# A nanobody at the surface of a helix-turn-helix protein

The target is an HTH cro/C1-type domain-containing protein from Streptomycetaceae, possibly one domain of a longer chain. The binder is a 121-residue nanobody. All structures and outcomes here are computed predictions, untested by experiment.

Target sequence: MDDLSQLLQQTMRRRHLTPQAVADKTGIRTPRIRAFAEDGAEGPIRPTEEELSELAGALALPLQAVKAAARPKVTATAP

Starting nanobody: QVQLQESGGGLVQPGGSLRLSCAASGRTFNIFFMSWFRQAPGKEREFVAVALGGSGSTFYADSVQGRFTVSRDDAKNTVYLQMNSLKPEDTAVYYCAITRFYDGDSADHYWGQGTQVTVSS

Folding the sequences together gives this model.
């Protein structure tokens, strides 16, 4: 689990937001929200810059913090 | 409302360390994000670090990753920023910020007055 998936899961759990509620706030389709929360920035579906901006608004975080969470991490070792 | 009090800033030589503190008081229930930002002269305020509630997850700007550590003491409603290996480019006013959520979707953001950090020989 990467930082983006942790950010989304923790925020959604704490704020009682379903993937549908996040989709409604951002205009991002619900299956994409679920994929971001499950797979994060390292998954086969990556958020666009516009989607990161919408997520920042919905999460009430500065865009820079969301971008930091979405960056690939060097520490992945396998494979 | 929430009041934020930063402390710990000062003058330090390159390579040195400082620890900033920010204590929240007032209506402090449901604080979720506790964050640090900084603003150097002539530049826009930029994100430094954030600590999420619950799990202790933290996120950092690339410019400080590996040198700065954010932490929080939820019993005291206090966030800390341990700054190591300081460089002249870290010179800035450092601001504490918190985000509090109401039931539903409403959020409040609060900012401190800032504390000066100067890294110079």
């Amino acid at each position: 689990m990467d930082d983006l998936s942790q950010l989304l899961q923790q925020t959604m759990r704490r704020r009682h937001l379903t993937p549908q509620a996040v989709a409604d706030k951002t205009g991002i389709r619900t299956p994409r929200i679920r994929a971001f929360a499950e797979d994060g920035a390292e998954g086969p579906i990556r958020p666009t810059e516009e989607e990161l901006s919408e997520l920042a608004g919905a999460l009430a975080l500065p865009l820079q913090a969301v971008k930091a969470a979405a960056r690939p991490k060097v520490t992945a070792t396998a494979p | 409302q929430v009041q934020l009090q930063e402390s710990g800033g000062g003058l330090v030589q390159p390579g040195g360390s400082l620890r900033l503190s920010c204590a929240a008081s007032g209506r402090t229930f449901n604080i979720f994000f506790m964050s640090w930002f900084r603003q150097a002269p002539g530049k826009e305020r930029e994100f430094v670090a954030v600590a999420l509630g619950g799990s202790g997850s933290t996120f950092y700007a690339d410019s400080v990753q590996g040198r700065f550590t954010v932490s929080r003491d939820d019993a005291k409603n206090t966030v800390y920023l341990q700054m190591n290996s300081l460089k002249p480019e870290d010179t800035a006013v450092y601001y504490c910020a918190i985000t509090r959520f109401y039931d539903g979707d409403s959020a409040d953001h609060y900012w401190g007055q800032g504390t000066q950090v100067t890294v110079s020989s």

Numbering is sequential along each chain and follows no antibody scheme.

The starting design uses all three binding loops and part of its framework. In CDR1, Phe32 lies against the target's Thr11 and Arg14, and Phe33 against its Leu61. CDR2 meets the target helix bearing Gln6, Leu7 and Gln10, while CDR3 reaches the target's Arg15, Lys25 and Ala60. Framework Phe37 and Phe47 cover the target's Pro62, Gln64 and Ala65, and Asp62 forms a salt bridge with its Arg71.

## 1. Phe29Asp and Phe33Leu

In CDR1, Phe29 has no lasting contact, while Phe33 rests on the target's Leu61. This variant is predicted to engage the target more strongly than the starting design, and becomes the running best.

Asp29 also stays clear, but Leu33 touches the target's Leu61 and Pro62. Binder Phe32 and Phe101 gain contacts along the helix from Gln10 to Arg14. A smaller hydrophobic side chain may let these neighbors settle closer, though neither substitution is tested alone.

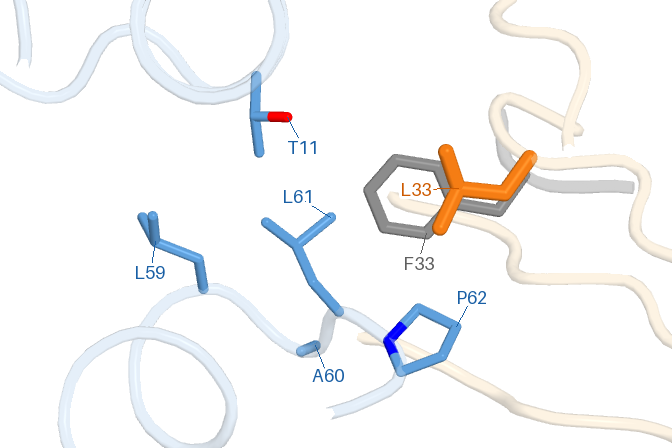
Phe33Leu near the target's Leu61 and Pro62, with the old side chain gray, the new one orange and target residues blue. Only one of the repeated predictions is pictured each time, with dashes for its possible hydrogen bonds; the text counts only contacts that most of the models share.

## 2. Phe32Trp and Leu33Arg

Phe32 lies across the target's Gln10, Thr11 and Arg14, and Leu33 covers its Leu61 and Pro62. The binder bearing both substitutions is predicted to underperform the running best by a wide margin.

No reliable binding arrangement emerges. Arginine would bring charge to a nonpolar patch, and tryptophan may crowd the helix.

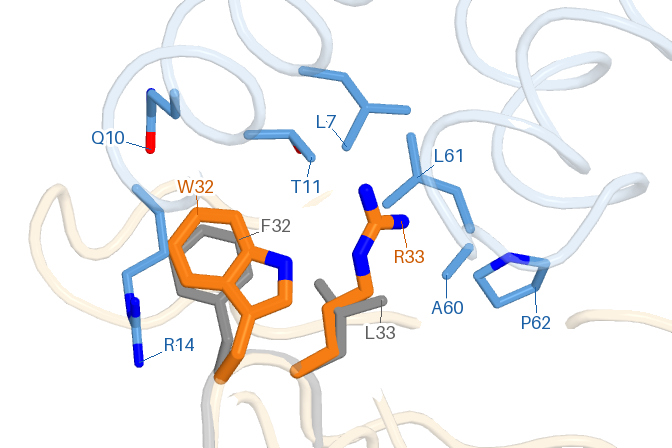
Phe32Trp and Leu33Arg laid onto the earlier pose, near the target's Gln10, Arg14 and Leu61.

## 3. Thr99Tyr and His109Asp

In CDR3, Thr99 grazes the target's Ala60 and His109 rests against it. The predicted verdict is a loss.

Tyr99 reaches the target's Pro62, but Asp109 makes no stable contact. The added ring may not compensate for uncovering Ala60.

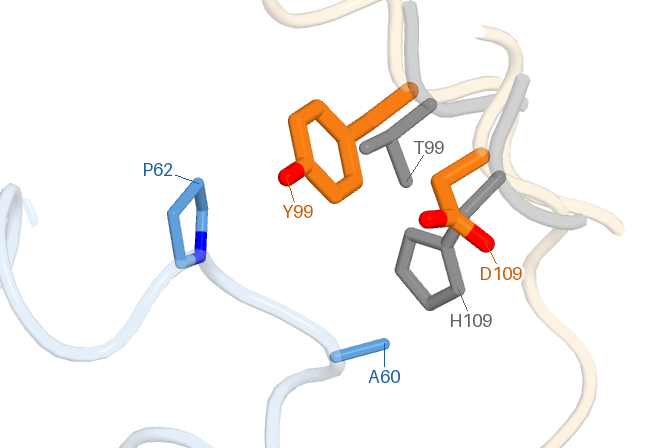
Thr99Tyr and His109Asp beside the target's Ala60 and Pro62.

## 4. Asn30Trp and Thr99Phe

Asn30 in CDR1 hydrogen-bonds to the target's Arg14, and Thr99 skims its Ala60. After these substitutions, the binder is expected to hold on more loosely than the running best.

Trp30 only brushes Arg14, and Phe99 meets the target's Pro62. Losing the hydrogen bond may be costly, and again a ring at 99 adds contact without improving the design.

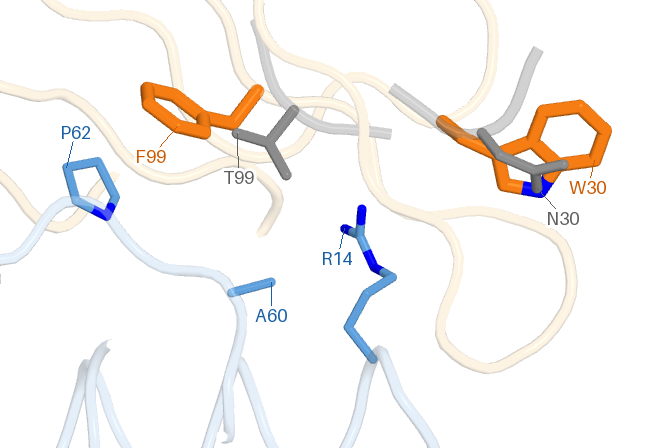
Asn30Trp and Thr99Phe with the target's Arg14, Ala60 and Pro62.

## 5. Phe101Gln and His109Tyr

Phe101 in CDR3 sits among the target's Thr11, Arg14, Arg15 and Ala60, with a backbone hydrogen bond to Arg14. His109 also touches Ala60. The variant is predicted to engage less strongly than the running best.

Gln101 loses these contacts, Tyr109 moves to the target's Pro62, and binder Phe32 leaves Gln10. Glutamine probably cannot replace a broad ring lying against arginine side chains.

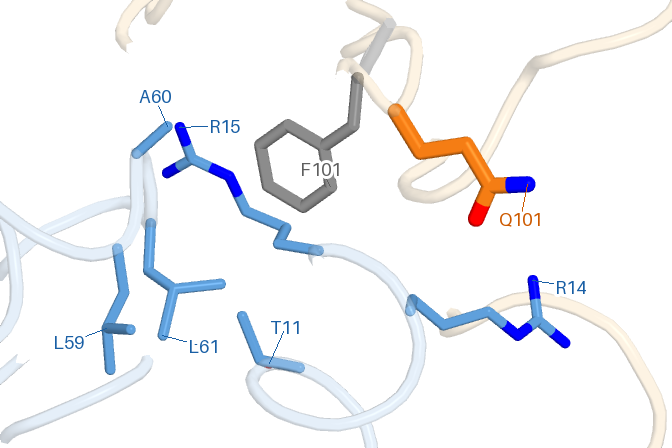
Phe101Gln near the target's Thr11, Arg14, Arg15 and Ala60.

## 6. Asp103Gly and Ala107Gln

In CDR3, Asp103 has no persistent contact and Ala107 just reaches the target's Ala60. This binder is predicted to outperform the running best, and both substitutions carry forward.

Gly103 makes no contact, and Gln107 only brushes the target's Arg15 and Ala60. Binder Thr58 and Phe59 pick up the target's Asp2, while Phe101 loses Thr11 and Asp105 loses its backbone bond to Arg15. Local contacts do not explain the gain, though glycine may free the loop to adjust.

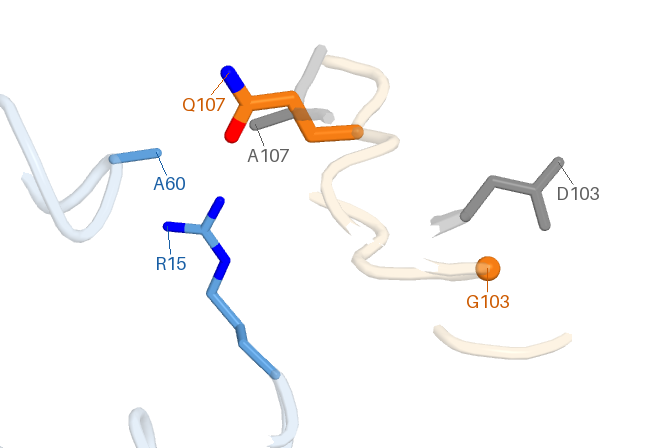
Ala107Gln and Asp103Gly near the target's Arg15 and Ala60.

## 7. Leu52Asp and Ser57Gly

In CDR2, Leu52 leans on the target's Leu7 and Gln10. Ser57 touches its Asp2 and hydrogen-bonds to Gln10. The computed verdict is a large loss.

The variant cannot be placed with confidence. Aspartate would set a charge against Leu7, and glycine removes the hydroxyl, so two anchors plausibly go at once.

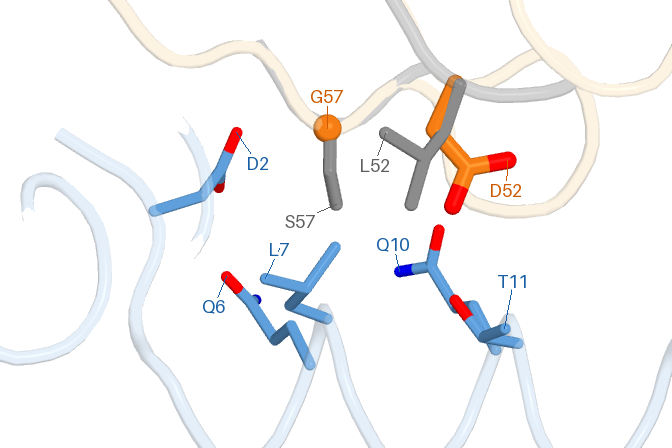
Leu52Asp and Ser57Gly laid onto the earlier pose, by the target's Asp2, Leu7 and Gln10.

## 8. Gly56Gln and Ser57Asn

Gly56 has no regular contact, while Ser57 links the target's Asp2 and Gln10. With these substitutions, the modelled hold is looser than that of the running best.

Gln56 stays clear. Asn57 touches Gln10 but hydrogen-bonds to the target's Gln6, and binder Thr58 loses its backbone bond to Asp2. The longer side chain may displace this part of CDR2.

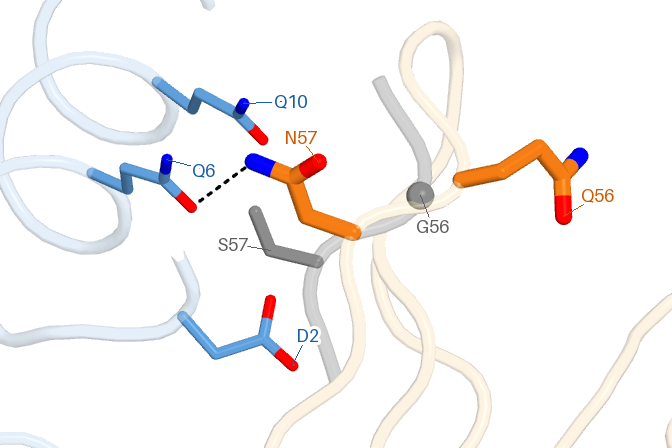
Ser57Asn and Gly56Gln near the target's Asp2, Gln6 and Gln10.

## 9. Phe101Glu and Gly104Gln

Phe101 contacts the target's Arg14, Arg15 and Ala60, and Gly104 lightly touches Arg15. This variant is predicted to engage far less strongly than the running best.

Glu101 forms a salt bridge with Arg14 but abandons the other two, and Gln104 finds no partner. Binder Asn30 and Ser55 lose hydrogen bonds, although Ser57 gains one. An exposed charge pair seems a poor exchange for the ring's coverage.

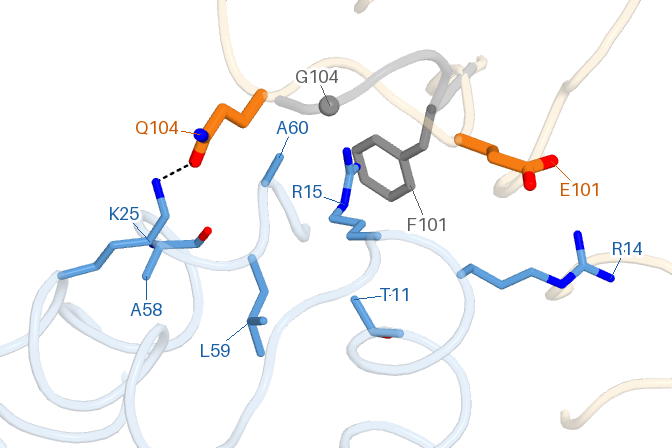
Phe101Glu and Gly104Gln near the target's Arg14, Arg15 and Ala60.

## 10. Phe101Tyr and Asp105Gly

Phe101 spans the target's Arg14, Arg15 and Ala60, while Asp105 grazes its Arg15, Leu17 and Lys25. The binder bearing this pair is predicted to underperform the running best.

Tyr101 keeps both arginines and hydrogen-bonds to the target backbone at Leu59 and Ala60. Gly105 only brushes Arg15. The cost may lie in burying a hydroxyl or in removing an acid near positive charges.

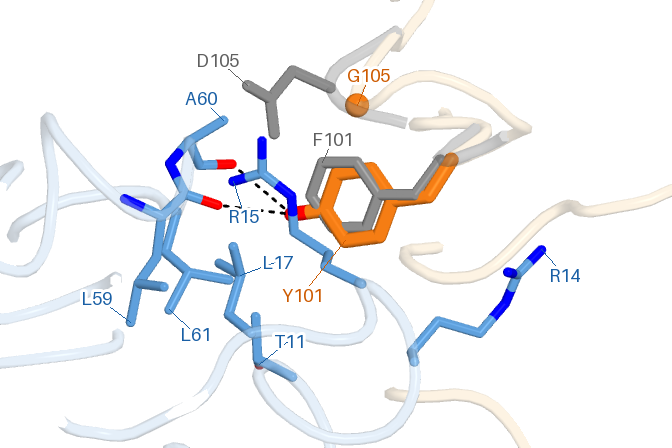
Phe101Tyr and Asp105Gly with the target's Arg14, Arg15, Leu59 and Ala60.

## 11. Leu33Phe and Ser57Asp

Leu33 sits against the target's Leu61, and Ser57 against its Asp2 and Gln10. The predicted verdict is a heavy loss.

Phe33 retains Leu61, but Asp57 touches only the target's Gln6. Binder Phe32 loses Gln10, as in the starting design, and Thr58 and Phe59 release Asp2. Repulsion from the target's Asp2 and Asp3 may compound a poorer fit at 33.

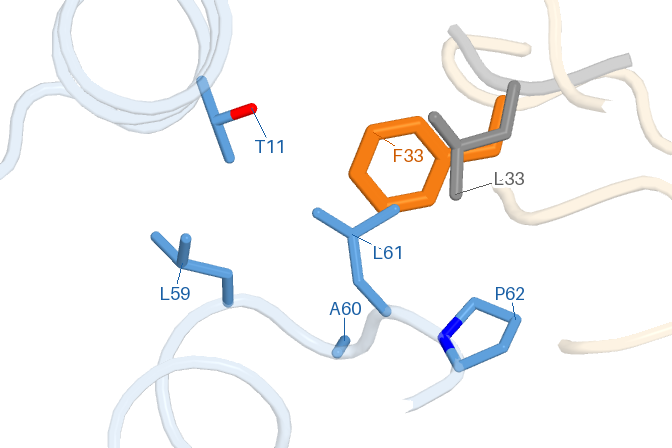
Leu33Phe beside the target's Thr11, Leu61 and Pro62.

## 12. Ser57Arg and Gly103Asp

Ser57 touches the target's Asp2 and hydrogen-bonds to Gln10, whereas Gly103 has no settled partner. After these substitutions, the binder is expected to hold on more loosely than the running best.

Arg57 lies along the target's Gln6 and Gln10 without forming a salt bridge, and Asp103 stays clear. Despite new contacts elsewhere, binder Thr58 and Phe59 lose Asp2. Small size may matter more at 57 than complementary charge.

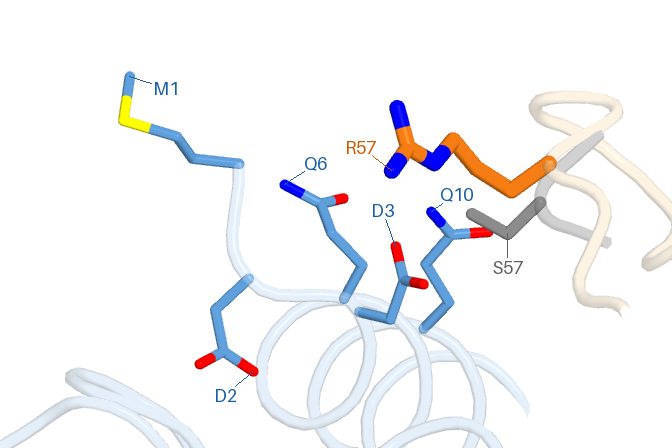
Ser57Arg near the target's Asp2, Asp3, Gln6 and Gln10.

## 13. Ser57Tyr and Phe101Asp

Ser57 meets the target's Asp2 and Gln10, and Phe101 its Arg14, Arg15 and Ala60. The variant is predicted to engage much less strongly than the running best.

Tyr57 spreads over the target's Gln6, Leu7 and Gln10, while binder Leu52 loses Leu7. Asp101 forms a salt bridge with Arg15 but leaves Arg14, as does binder Asn30. Bulk at 57 and loss of the ring at 101 probably both contribute.

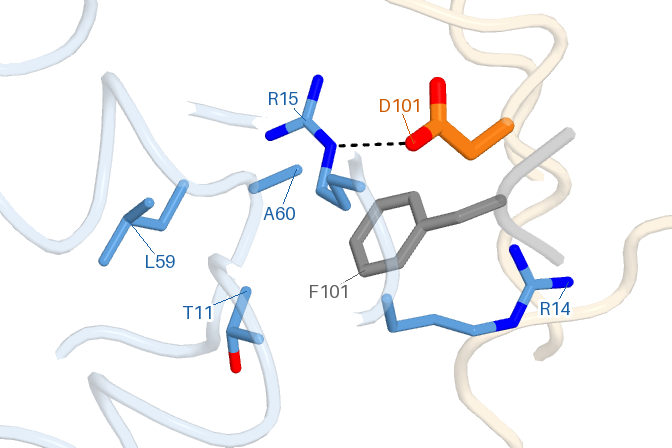
Phe101Asp near the target's Arg14, Arg15 and Ala60.

## 14. Phe32Tyr and Ser55Ala

Phe32 covers the target's Gln10, Thr11 and Arg14, and Ser55 hydrogen-bonds to Gln10. This binder is predicted to perform like the running best, which stays in place.

Tyr32 keeps Thr11 and Arg14 and adds hydrogen bonds to Thr11, while Ala55 touches Gln10 without bonding. The changes may offset each other, or neither may matter much.

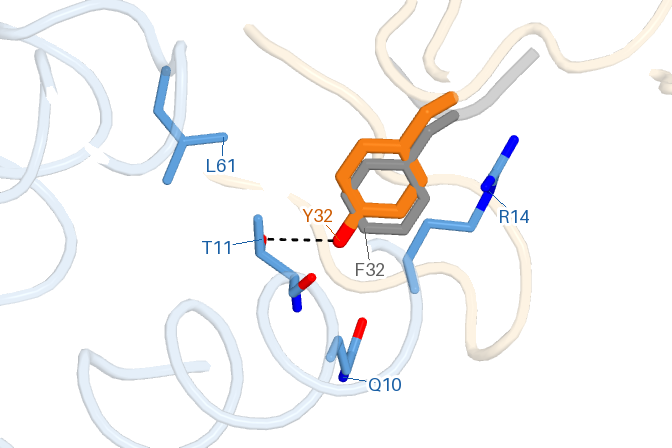
Phe32Tyr with the target's Gln10, Thr11 and Arg14.

## 15. Leu52Phe and Gly104Ala

Leu52 contacts the target's Leu7 and Gln10, and Gly104 skims its Arg15. The computed verdict is a gain, and both substitutions join the running best.

Phe52 bridges the target's Leu7 and Leu61. Ala104 touches its Leu17 and makes backbone hydrogen bonds to Arg15 and Lys25. Binder Phe47, Ser57 and Phe101 add contacts, though Phe32 loses Thr11. The ring may fill the hydrophobic patch better while alanine steadies CDR3, but their shares cannot be separated.

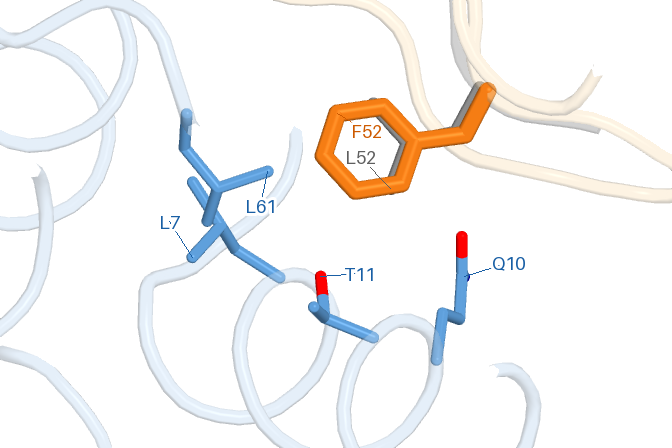
Leu52Phe among the target's Leu7, Gln10 and Leu61.

## 16. Gly56Ser and His109Val

Gly56 grazes the target's Gln10, and His109 its Ala60. With these substitutions, the modelled hold is far looser than that of the running best.

Neither new residue makes a lasting contact, and binder Ser57 and Thr58 lose the target's Asp2. The slight contacts at the edited sites hardly explain this drop. Glycine may allow a CDR2 turn that other residues disfavor.

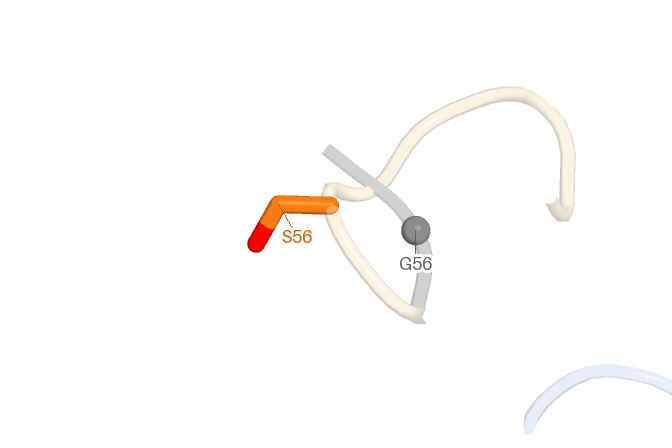
Gly56Ser with the old binder laid onto the new pose and no target residue close enough to draw.

## 17. Gly103Asp and Ser106Leu

Gly103 now makes a backbone hydrogen bond to the target's Arg15, which Ser106 lightly touches. This variant is predicted to engage far less strongly than the running best.

Asp103 only brushes Arg15 and Leu106 stays clear. In CDR2, Ser57 and Thr58 lose the target's Asp2. A reshaped CDR3 may disturb how the whole binder sits.

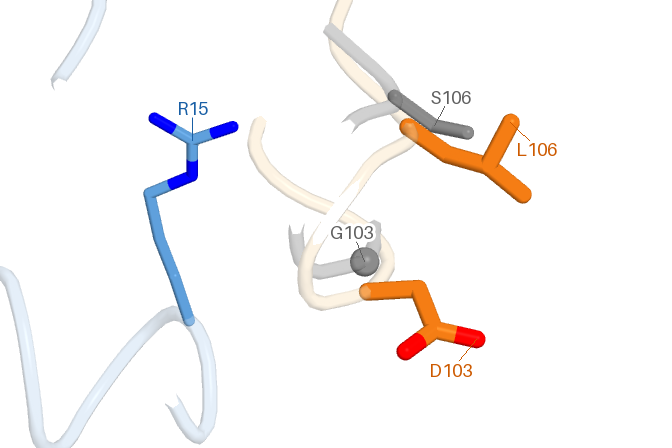
Gly103Asp and Ser106Leu near the target's Arg15.

## 18. Phe52Gln and Ser57Asn

Phe52 joins the target's Leu7 and Leu61, and Ser57 hydrogen-bonds to its Asp2 and Gln10. The binder bearing this pair is predicted to fall far short of the running best.

The pose shifts. Gln52 keeps Leu7 and bonds to the target's Gln6 backbone, while Asn57 bonds to its Asp3. Binder Phe32 gains contacts, but Asn30, Leu33 and Phe47 lose Arg14, Leu61 and Pro62, respectively. The new polar bonds apparently cannot replace the hydrophobic bridge and serine's links.

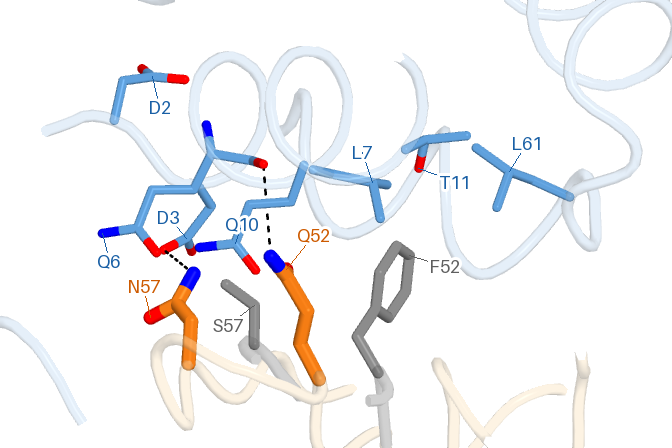
Phe52Gln and Ser57Asn near the target's Asp3, Gln6, Leu7 and Leu61.

## The final design

The overall best is variant 15, carrying Phe29Asp, Phe33Leu, Leu52Phe, Asp103Gly, Gly104Ala and Ala107Gln. It is predicted to bind far better than the start, with moderate confidence in its interface.

Final sequence: QVQLQESGGGLVQPGGSLRLSCAASGRTDNIFLMSWFRQAPGKEREFVAVAFGGSGSTFYADSVQGRFTVSRDDAKNTVYLQMNSLKPEDTAVYYCAITRFYGADSQDHYWGQGTQVTVSS

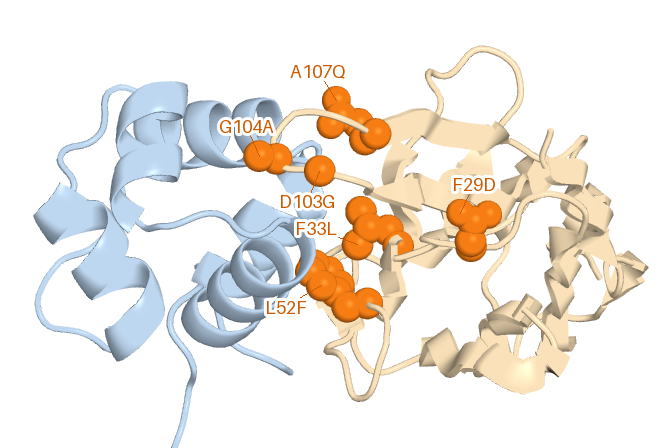
The final complex, with the target pale blue, the binder pale orange and side chains that differ from the start as orange spheres.

## What the target wants

Because the substitutions come in pairs, preferences at single positions are inferences. The predictions favor hydrophobic cover over the target's Leu7, Leu61 and Pro62, supplied by binder Leu33 and Phe52 alongside the unchanged Phe37, Phe47 and Phe59. They also favor rings against the target's arginines: phenylalanine at binder position 101, and phenylalanine or perhaps tyrosine at 32.

Around this center, small or polar residues are favored. Binder Ser57 and Thr58 hold the target's Asp2, Ser57 also holds Gln10, and Asn30 bonds to Arg14. Gly103 and Ala104 bring the CDR3 backbone to the target's Arg15 and Lys25, supported by Asp105 and Gln107.

The predictions disfavor charged or polar replacements at binder positions 33 and 52, aspartate at 103, rings at 99, and replacing Gly56, Ser57 or His109. They also argue against trading Phe101 for an acid, even when it forms a salt bridge.